# Designing a minibinder against an ASCH domain-containing protein

Target, an ASCH domain-containing protein: MTLVTAQARQFAEGQVWKYRNRAEEPGSTLQINRIESEPKIGEVFHISVRDVRVKNARAPDGISTELPHSPVSRATLESSVTTLVGQSPVNPEYLEGYTTWRTAFEEGNAGVFTIPVSEIVDVIETTLNQ

Starting binder: NKVKFSKKLEELVIKLFGEEALEKMVNVVRKLAKKKGKNLSDKEVEKVLEKYGDELVAAFMIVYGRFLPDVYFKN

Folding the sequences together gives this model.
């Protein structure tokens, strides 16, 4: 056993990762847009999930292809990611969701996902289509 | 509705999303279970709400926080 297999992954802003995606969206990736450290809950990773196929009756084709902002824990990333694809410039489109989340978080009214990314996508899709 | 929320979760959901969101959240839990082939009793739904309440709130924030679907239907 090597130290590499026992160590937490090194995550950085801009990284694009393959992850254990749902069967509906082969080739989906996530990008780490922002990493913050909070006193009570530790690291928060603000990710976009790209090339999803989220059912959405309000979308022109009935499908949304990106979730621009999800706040996730290190545990979520470590249970989800597989292969580092590379790095890309962060698209500011996540900022609207981030700002909404940040305001609620500072009021004590928001949290961070701790379940795998594929389950996050399922919960969001189910919530959207109820 | 027979499903009982904890006091803390109930107050948070009503505060953030309004009283109507309580039933919607129960429906989400039931639909997620049906995807796995399960029909949950009211008590089983209560256990899910207790274990996954924060995740459900986070998902509701994303959906009802005005950044889906009007913002991100194309890349």
């Amino acid at each position: 056993m090597t130290l590499v297999t026992a160590q937490a992954r090194q995550f950085a802003e801009g990284q694009v990762w393959k992850y254990r995606n749902r069967a509906e969206e082969p080739g989906s990736t996530l990008q780490i847009n922002r990493i913050e450290s909070e006193p009570k809950i530790g690291e928060v990773f603000h990710i976009s999930v790209r090339d999803v196929r989220v059912k959405n009756a309000r979308a022109p084709d009935g499908i949304s292809t990106e979730l621009p902002h999800s706040p996730v824990s290190r545990a979520t990333l470590e249970s989800s990611v597989t292969t580092l694809v590379g790095q890309s410039p962060v698209n500011p489109e996540y900022l609207e969701g981030y700002t909404t989340w940040r305001t609620a978080f500072e009021e004590g009214n928001a949290g961070v996902f701790t379940i795998p990314v594929s389950e996050i996508v399922d919960v969001i899709e189910t919530t959207l289509n109820q | 509705n027979k499903v009982k929320f904890s006091k803390k979760l109930e107050e948070l959901v009503i505060k953030l999303f309004g009283e109507e969101a309580l039933e919607k959240m129960v429906n989400v839990v039931r639909k997620l279970a049906k995807k796995k082939g399960k029909n949950l009793s009211d008590k089983e739904v209560e256990k899910v709400l207790e274990k996954y309440g924060d995740e459900l709130v986070a998902a509701f924030m994303i959906v009802y926080g005005r950044f889906l679907p009007d913002v991100y239907f194309k890349n």

All structures and outcomes here come from computational prediction, not measurement.

## Step 1: F60V/I62V

Problem: What happens when two hydrophobic residues in binder helix 3 shrink to valine?

Solution: F60V/I62V is a far poorer predicted binder than its parent, the best design so far. V60 still meets target T127, but position 62 loses target S70 and F113, keeping only I124, and the binder shifts. Valine may fill this surface too sparsely. The parent stays.

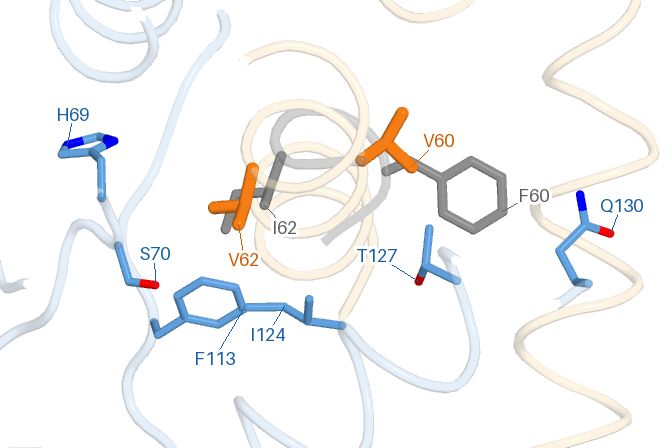
I62V and F60V near target S70, F113, I124 and T127, with old side chains gray, new ones orange and target residues blue. The close-ups each come from a single predicted structure, whose polar contacts are dashed; only those that persist from model to model count as bonds in the text.

## Step 2: N27S/V63Y

Problem: How does the binder fare with serine in helix 2 and tyrosine in helix 3?

Solution: N27S/V63Y is expected to reduce affinity greatly and is dropped. S27 gains a hydrogen bond to target Q130, while Y63 keeps target T127 and L128 but loses I124. The ring may be too bulky to sit against this target helix.

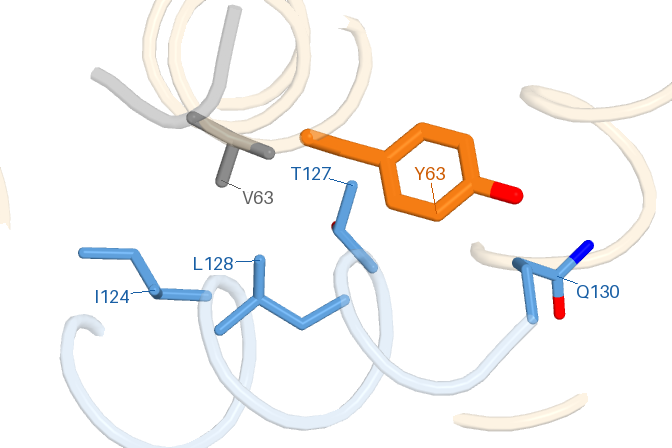
V63Y beside target I124, T127 and L128.

## Step 3: F67H/N75D

Problem: What do histidine and aspartate do in the binder's C-terminal loop?

Solution: F67H/N75D leaves predicted binding about level, so the parent stays. The binder shifts, and H67 reaches target E96 and G97 where F67 had no stable partner. D75 gives up a faint contact with target T65.

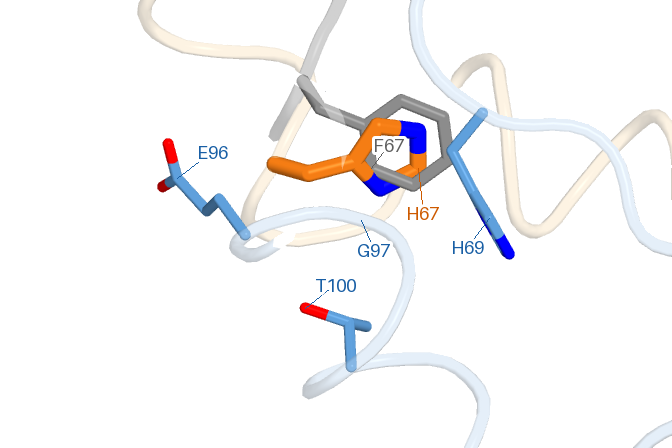
F67H near target E96 and G97.

## Step 4: L12Q/D70E

Problem: What follows when a helix 1 leucine turns polar and an acidic loop residue lengthens?

Solution: L12Q/D70E brings a large predicted gain and becomes the parent. Like leucine, Q12 rests against target N109, but its amide also hydrogen-bonds to that loop residue's backbone. Neither residue at binder position 70 holds a lasting contact, so Q12 is the likelier contributor, though it is not tested alone.

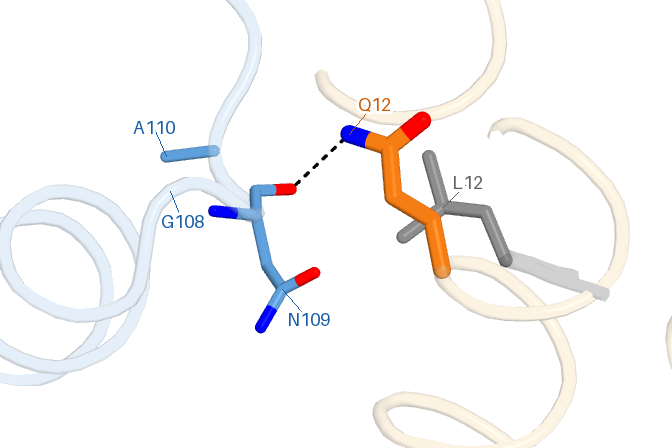
L12Q beside target G108, N109 and A110.

## Step 5: L32P/E55R

Problem: What comes of a proline in helix 2 and a charge reversal in helix 3?

Solution: L32P/E55R badly underperforms in silico, with no reliable placement on the target, and is discarded. In the parent, L32 touches target V123 and T126, while E55 hydrogen-bonds to target T114. Proline could disrupt the helix, and arginine could forfeit those bonds.

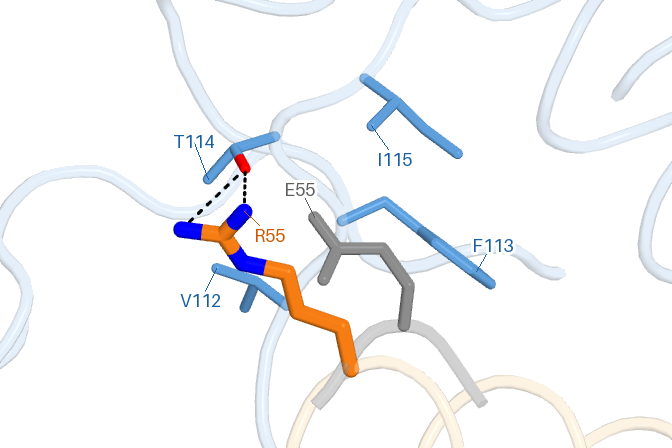
E55R with target F113, T114 and I115.

## Step 6: V28K/V63D

Problem: Suppose valines in helices 2 and 3 take on charges. What changes?

Solution: V28K/V63D is expected to be a much weaker binder and is set aside. Its binding geometry is uncertain. The parent's V28 lies against target T127 and Q130, and its V63 against T127 and L128. Burying charges along that helix probably costs too much in lost hydration.

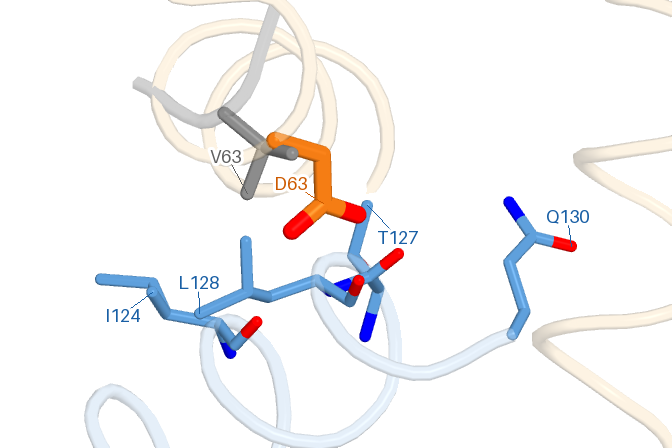
V63D, overlaid on the parent's pose, near target T127 and L128.

## Step 7: Q12L/A59P

Problem: What if leucine returns to helix 1 while proline enters helix 3?

Solution: Q12L/A59P gives a large predicted loss and no trustworthy complex, so the parent stays. Leucine cannot make Q12's side-chain hydrogen bond to target N109. Proline may also distort helix 3 just where A59 nestles against target F113 and V123.

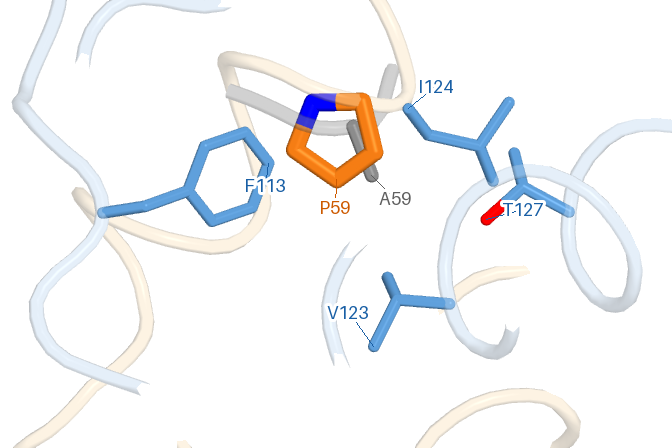
A59P with target F113 and V123.

## Step 8: L16M/V28E

Problem: How do methionine in helix 1 and glutamate in helix 2 compare with the parent's residues?

Solution: L16M/V28E is a far poorer predicted binder and is dropped. M16 preserves the contact with target N109, and E28 adds hydrogen bonds to target T127 and Q130. However, binder K24 loses target Q130, and binder M61 loses target T100. The new bonds may not repay the cost of partly burying a carboxylate.

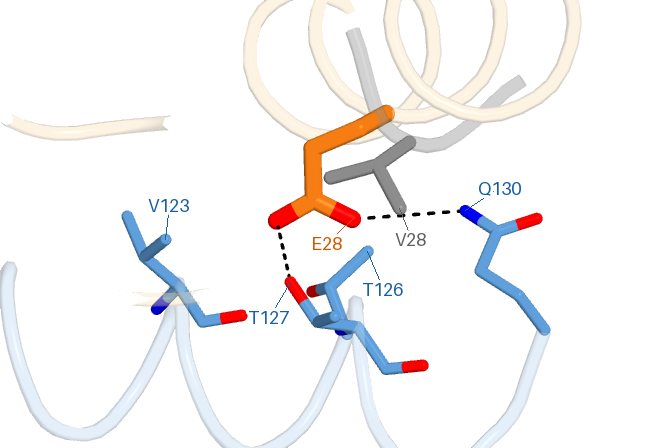
V28E beside target T126, T127 and Q130.

## Step 9: A58K/Y72I

Problem: What results from lysine in helix 3 and isoleucine in the C-terminal loop?

Solution: A58K/Y72I is expected to reduce affinity and is not kept. K58 trades alanine's contact with target G111 for a hydrogen bond to the V112 backbone, while I72 only grazes the target. Binder Q12 loses its bond to target N109, and binder I62 loses target S70. The longer lysine may disturb a close fit.

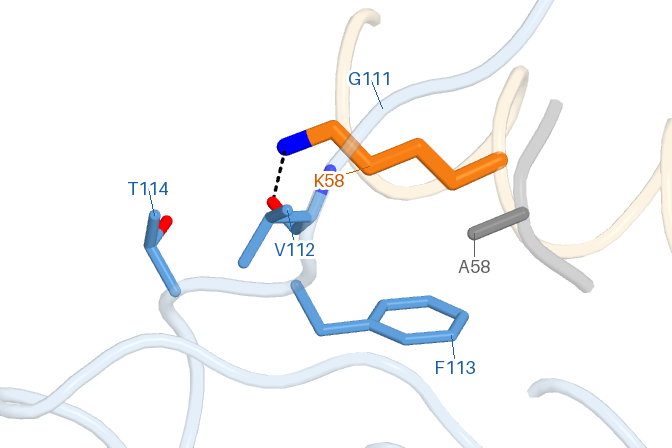
A58K beside target G111, V112 and F113.

## Step 10: L16Y/E55K

Problem: What is the effect of tyrosine in helix 1 together with lysine in helix 3?

Solution: L16Y/E55K underperforms in silico, leaving the parent in place. Y16 adds hydrogen bonds to target E107 and N109. K55 still touches target T114, but lacks glutamate's bonds to it and its contacts with F113 and I115. Those losses plausibly outweigh the additions.

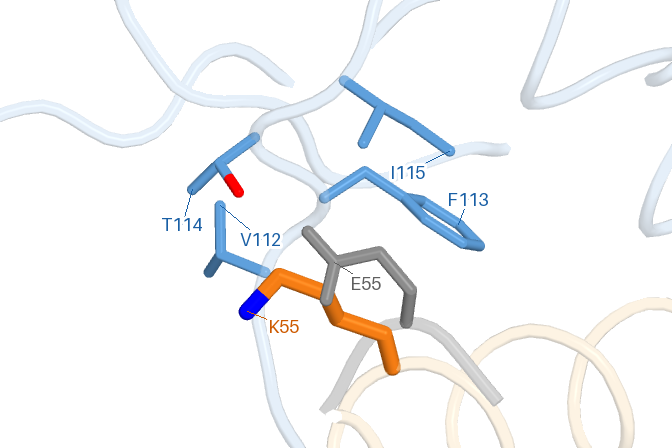
E55K near target F113, T114 and I115.

## Step 11: K35Y/F73W

Problem: How does the binder respond to tyrosine in helix 2 and tryptophan in the loop?

Solution: K35Y/F73W makes little predicted difference and is not adopted. Y35 leans on target T126 instead of hydrogen-bonding to it. W73 exchanges phenylalanine's contact with target R58 for a glancing one with N56. Neither original interaction appears essential.

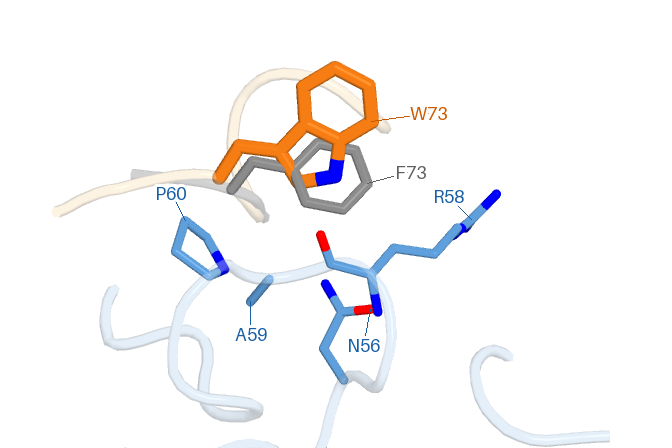
F73W near target N56 and R58.

## Step 12: V28I/F73V

Problem: What happens when a hydrophobic residue grows in helix 2 and another shrinks in the loop?

Solution: V28I/F73V is expected to be a weaker binder and is dropped. I28 keeps target T127 and Q130 and adds T126, while V73 loses target R58. These contacts do not clearly explain the decline.

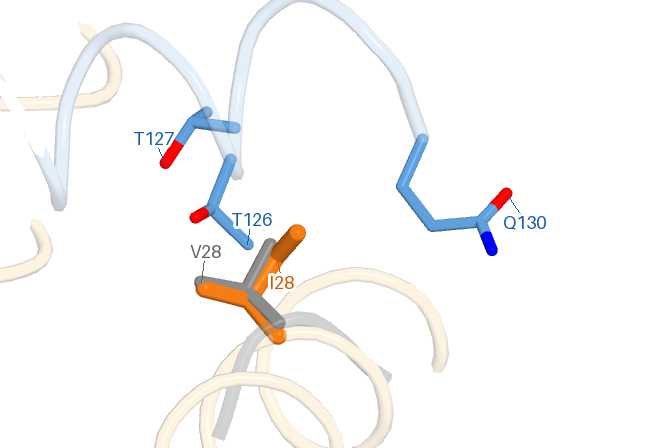
V28I beside target T126, T127 and Q130.

## Step 13: M61K/F73K

Problem: What if lysines replace hydrophobic residues in helix 3 and the loop?

Solution: M61K/F73K roughly ties in silico, so the parent stays. K61 only skims target T100 and A104, where methionine sat closely. K73 loses target R58, which forms a possibly compensating salt bridge with binder E70. Both hydrophobic residues seem dispensable, casting some suspicion on V28I in step 12.

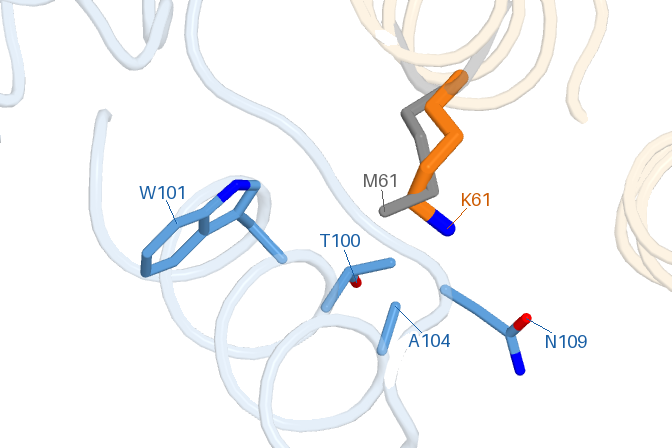
M61K near target T100, A104 and N109.

## Step 14: K35S/A58K

Problem: What comes of removing a lysine from helix 2 and adding one to helix 3?

Solution: K35S/A58K produces a large predicted loss and is discarded. S35 lacks the hydrogen bond to target T126, and K58 again bonds to the target's V112 backbone. Because step 11 loses the T126 bond without evident cost, K58 is the likelier problem, perhaps through crowding or buried charge.

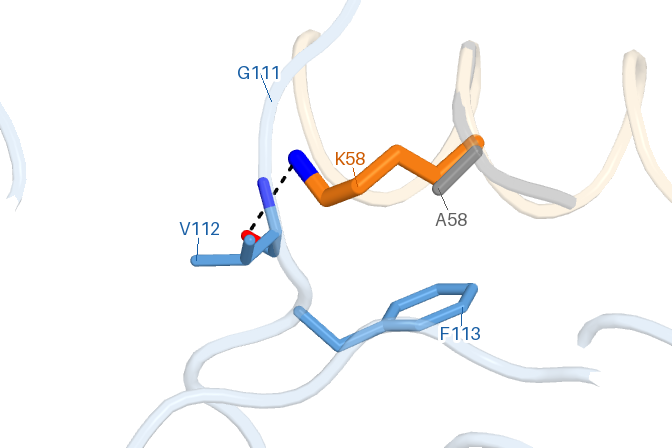
A58K with target G111, V112 and F113.

## Step 15: K35G/E55H

Problem: Where do glycine in helix 2 and histidine in helix 3 leave the design?

Solution: K35G/E55H is expected to leave affinity about unchanged and is not carried forward. G35 loses target T126, again suggesting that this contact is optional. Unlike K55, H55 preserves the hydrogen bonds to target T114 and the contacts with F113 and I115, which may matter more than negative charge.

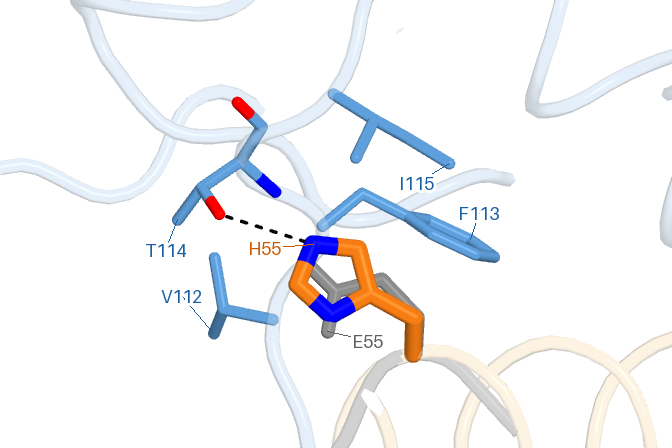
E55H beside target F113, T114 and I115.

## Step 16: E55D/M61Q

Problem: How does helix 3 fare with a shorter acid and an amide in place of methionine?

Solution: E55D/M61Q is a better predicted binder and becomes the parent. D55 retains glutamate's interactions and adds a hydrogen bond to the target's I115 backbone. Q61 leaves target T100 and A104 to bond with the G111 backbone. Binder Y64 also gains a bond to the target's T127 backbone. Either replacement, or both, could account for the gain.

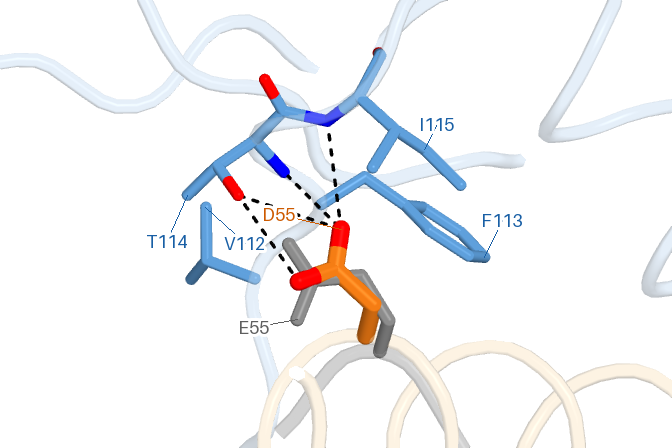
E55D with target F113, T114 and I115.

## The resulting design

The best design overall carries L12Q/E55D/M61Q/D70E and is a far better predicted binder than the start.

Final binder: NKVKFSKKLEEQVIKLFGEEALEKMVNVVRKLAKKKGKNLSDKEVEKVLEKYGDDLVAAFQIVYGRFLPEVYFKN

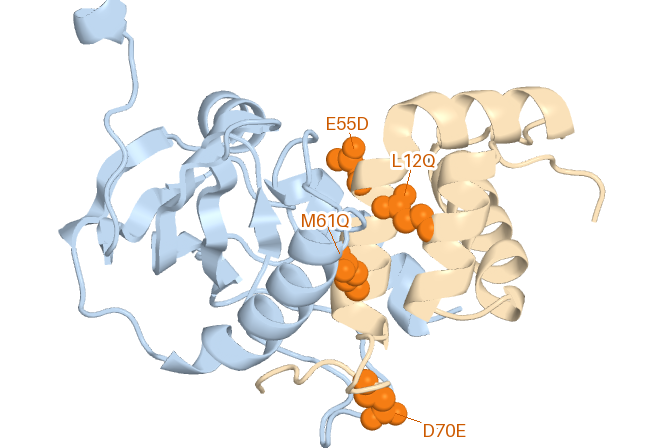
The final complex, with the target pale blue, the binder pale orange and side chains that differ from the start as orange spheres.

## What this target wants

The predictions favor polar side chains that hydrogen-bond to the backbone of the target loop from N109 to I115. On the binder, these are glutamine at 12 and 61 and aspartate at 55, where glutamate and histidine also appear workable.

Beside them, the predictions favor a closely fitted nonpolar surface. Small binder residues A58 and A59 lie against target F113, and binder I62 spans target S70, F113 and I124. Binder V28, L32, F60 and V63 line the target helix from D122 to L128. Binder positions 35, 67, 73 and 75 seem more permissive.

Because replacements come in pairs, individual causes remain inferences. Still, the predictions argue against proline at binder positions 32 and 59, charge or extra bulk at 28, 58 and 63, lysine or arginine at 55, and shrinking 60 and 62 together. They favor new hydrogen bonds where the existing close fit survives.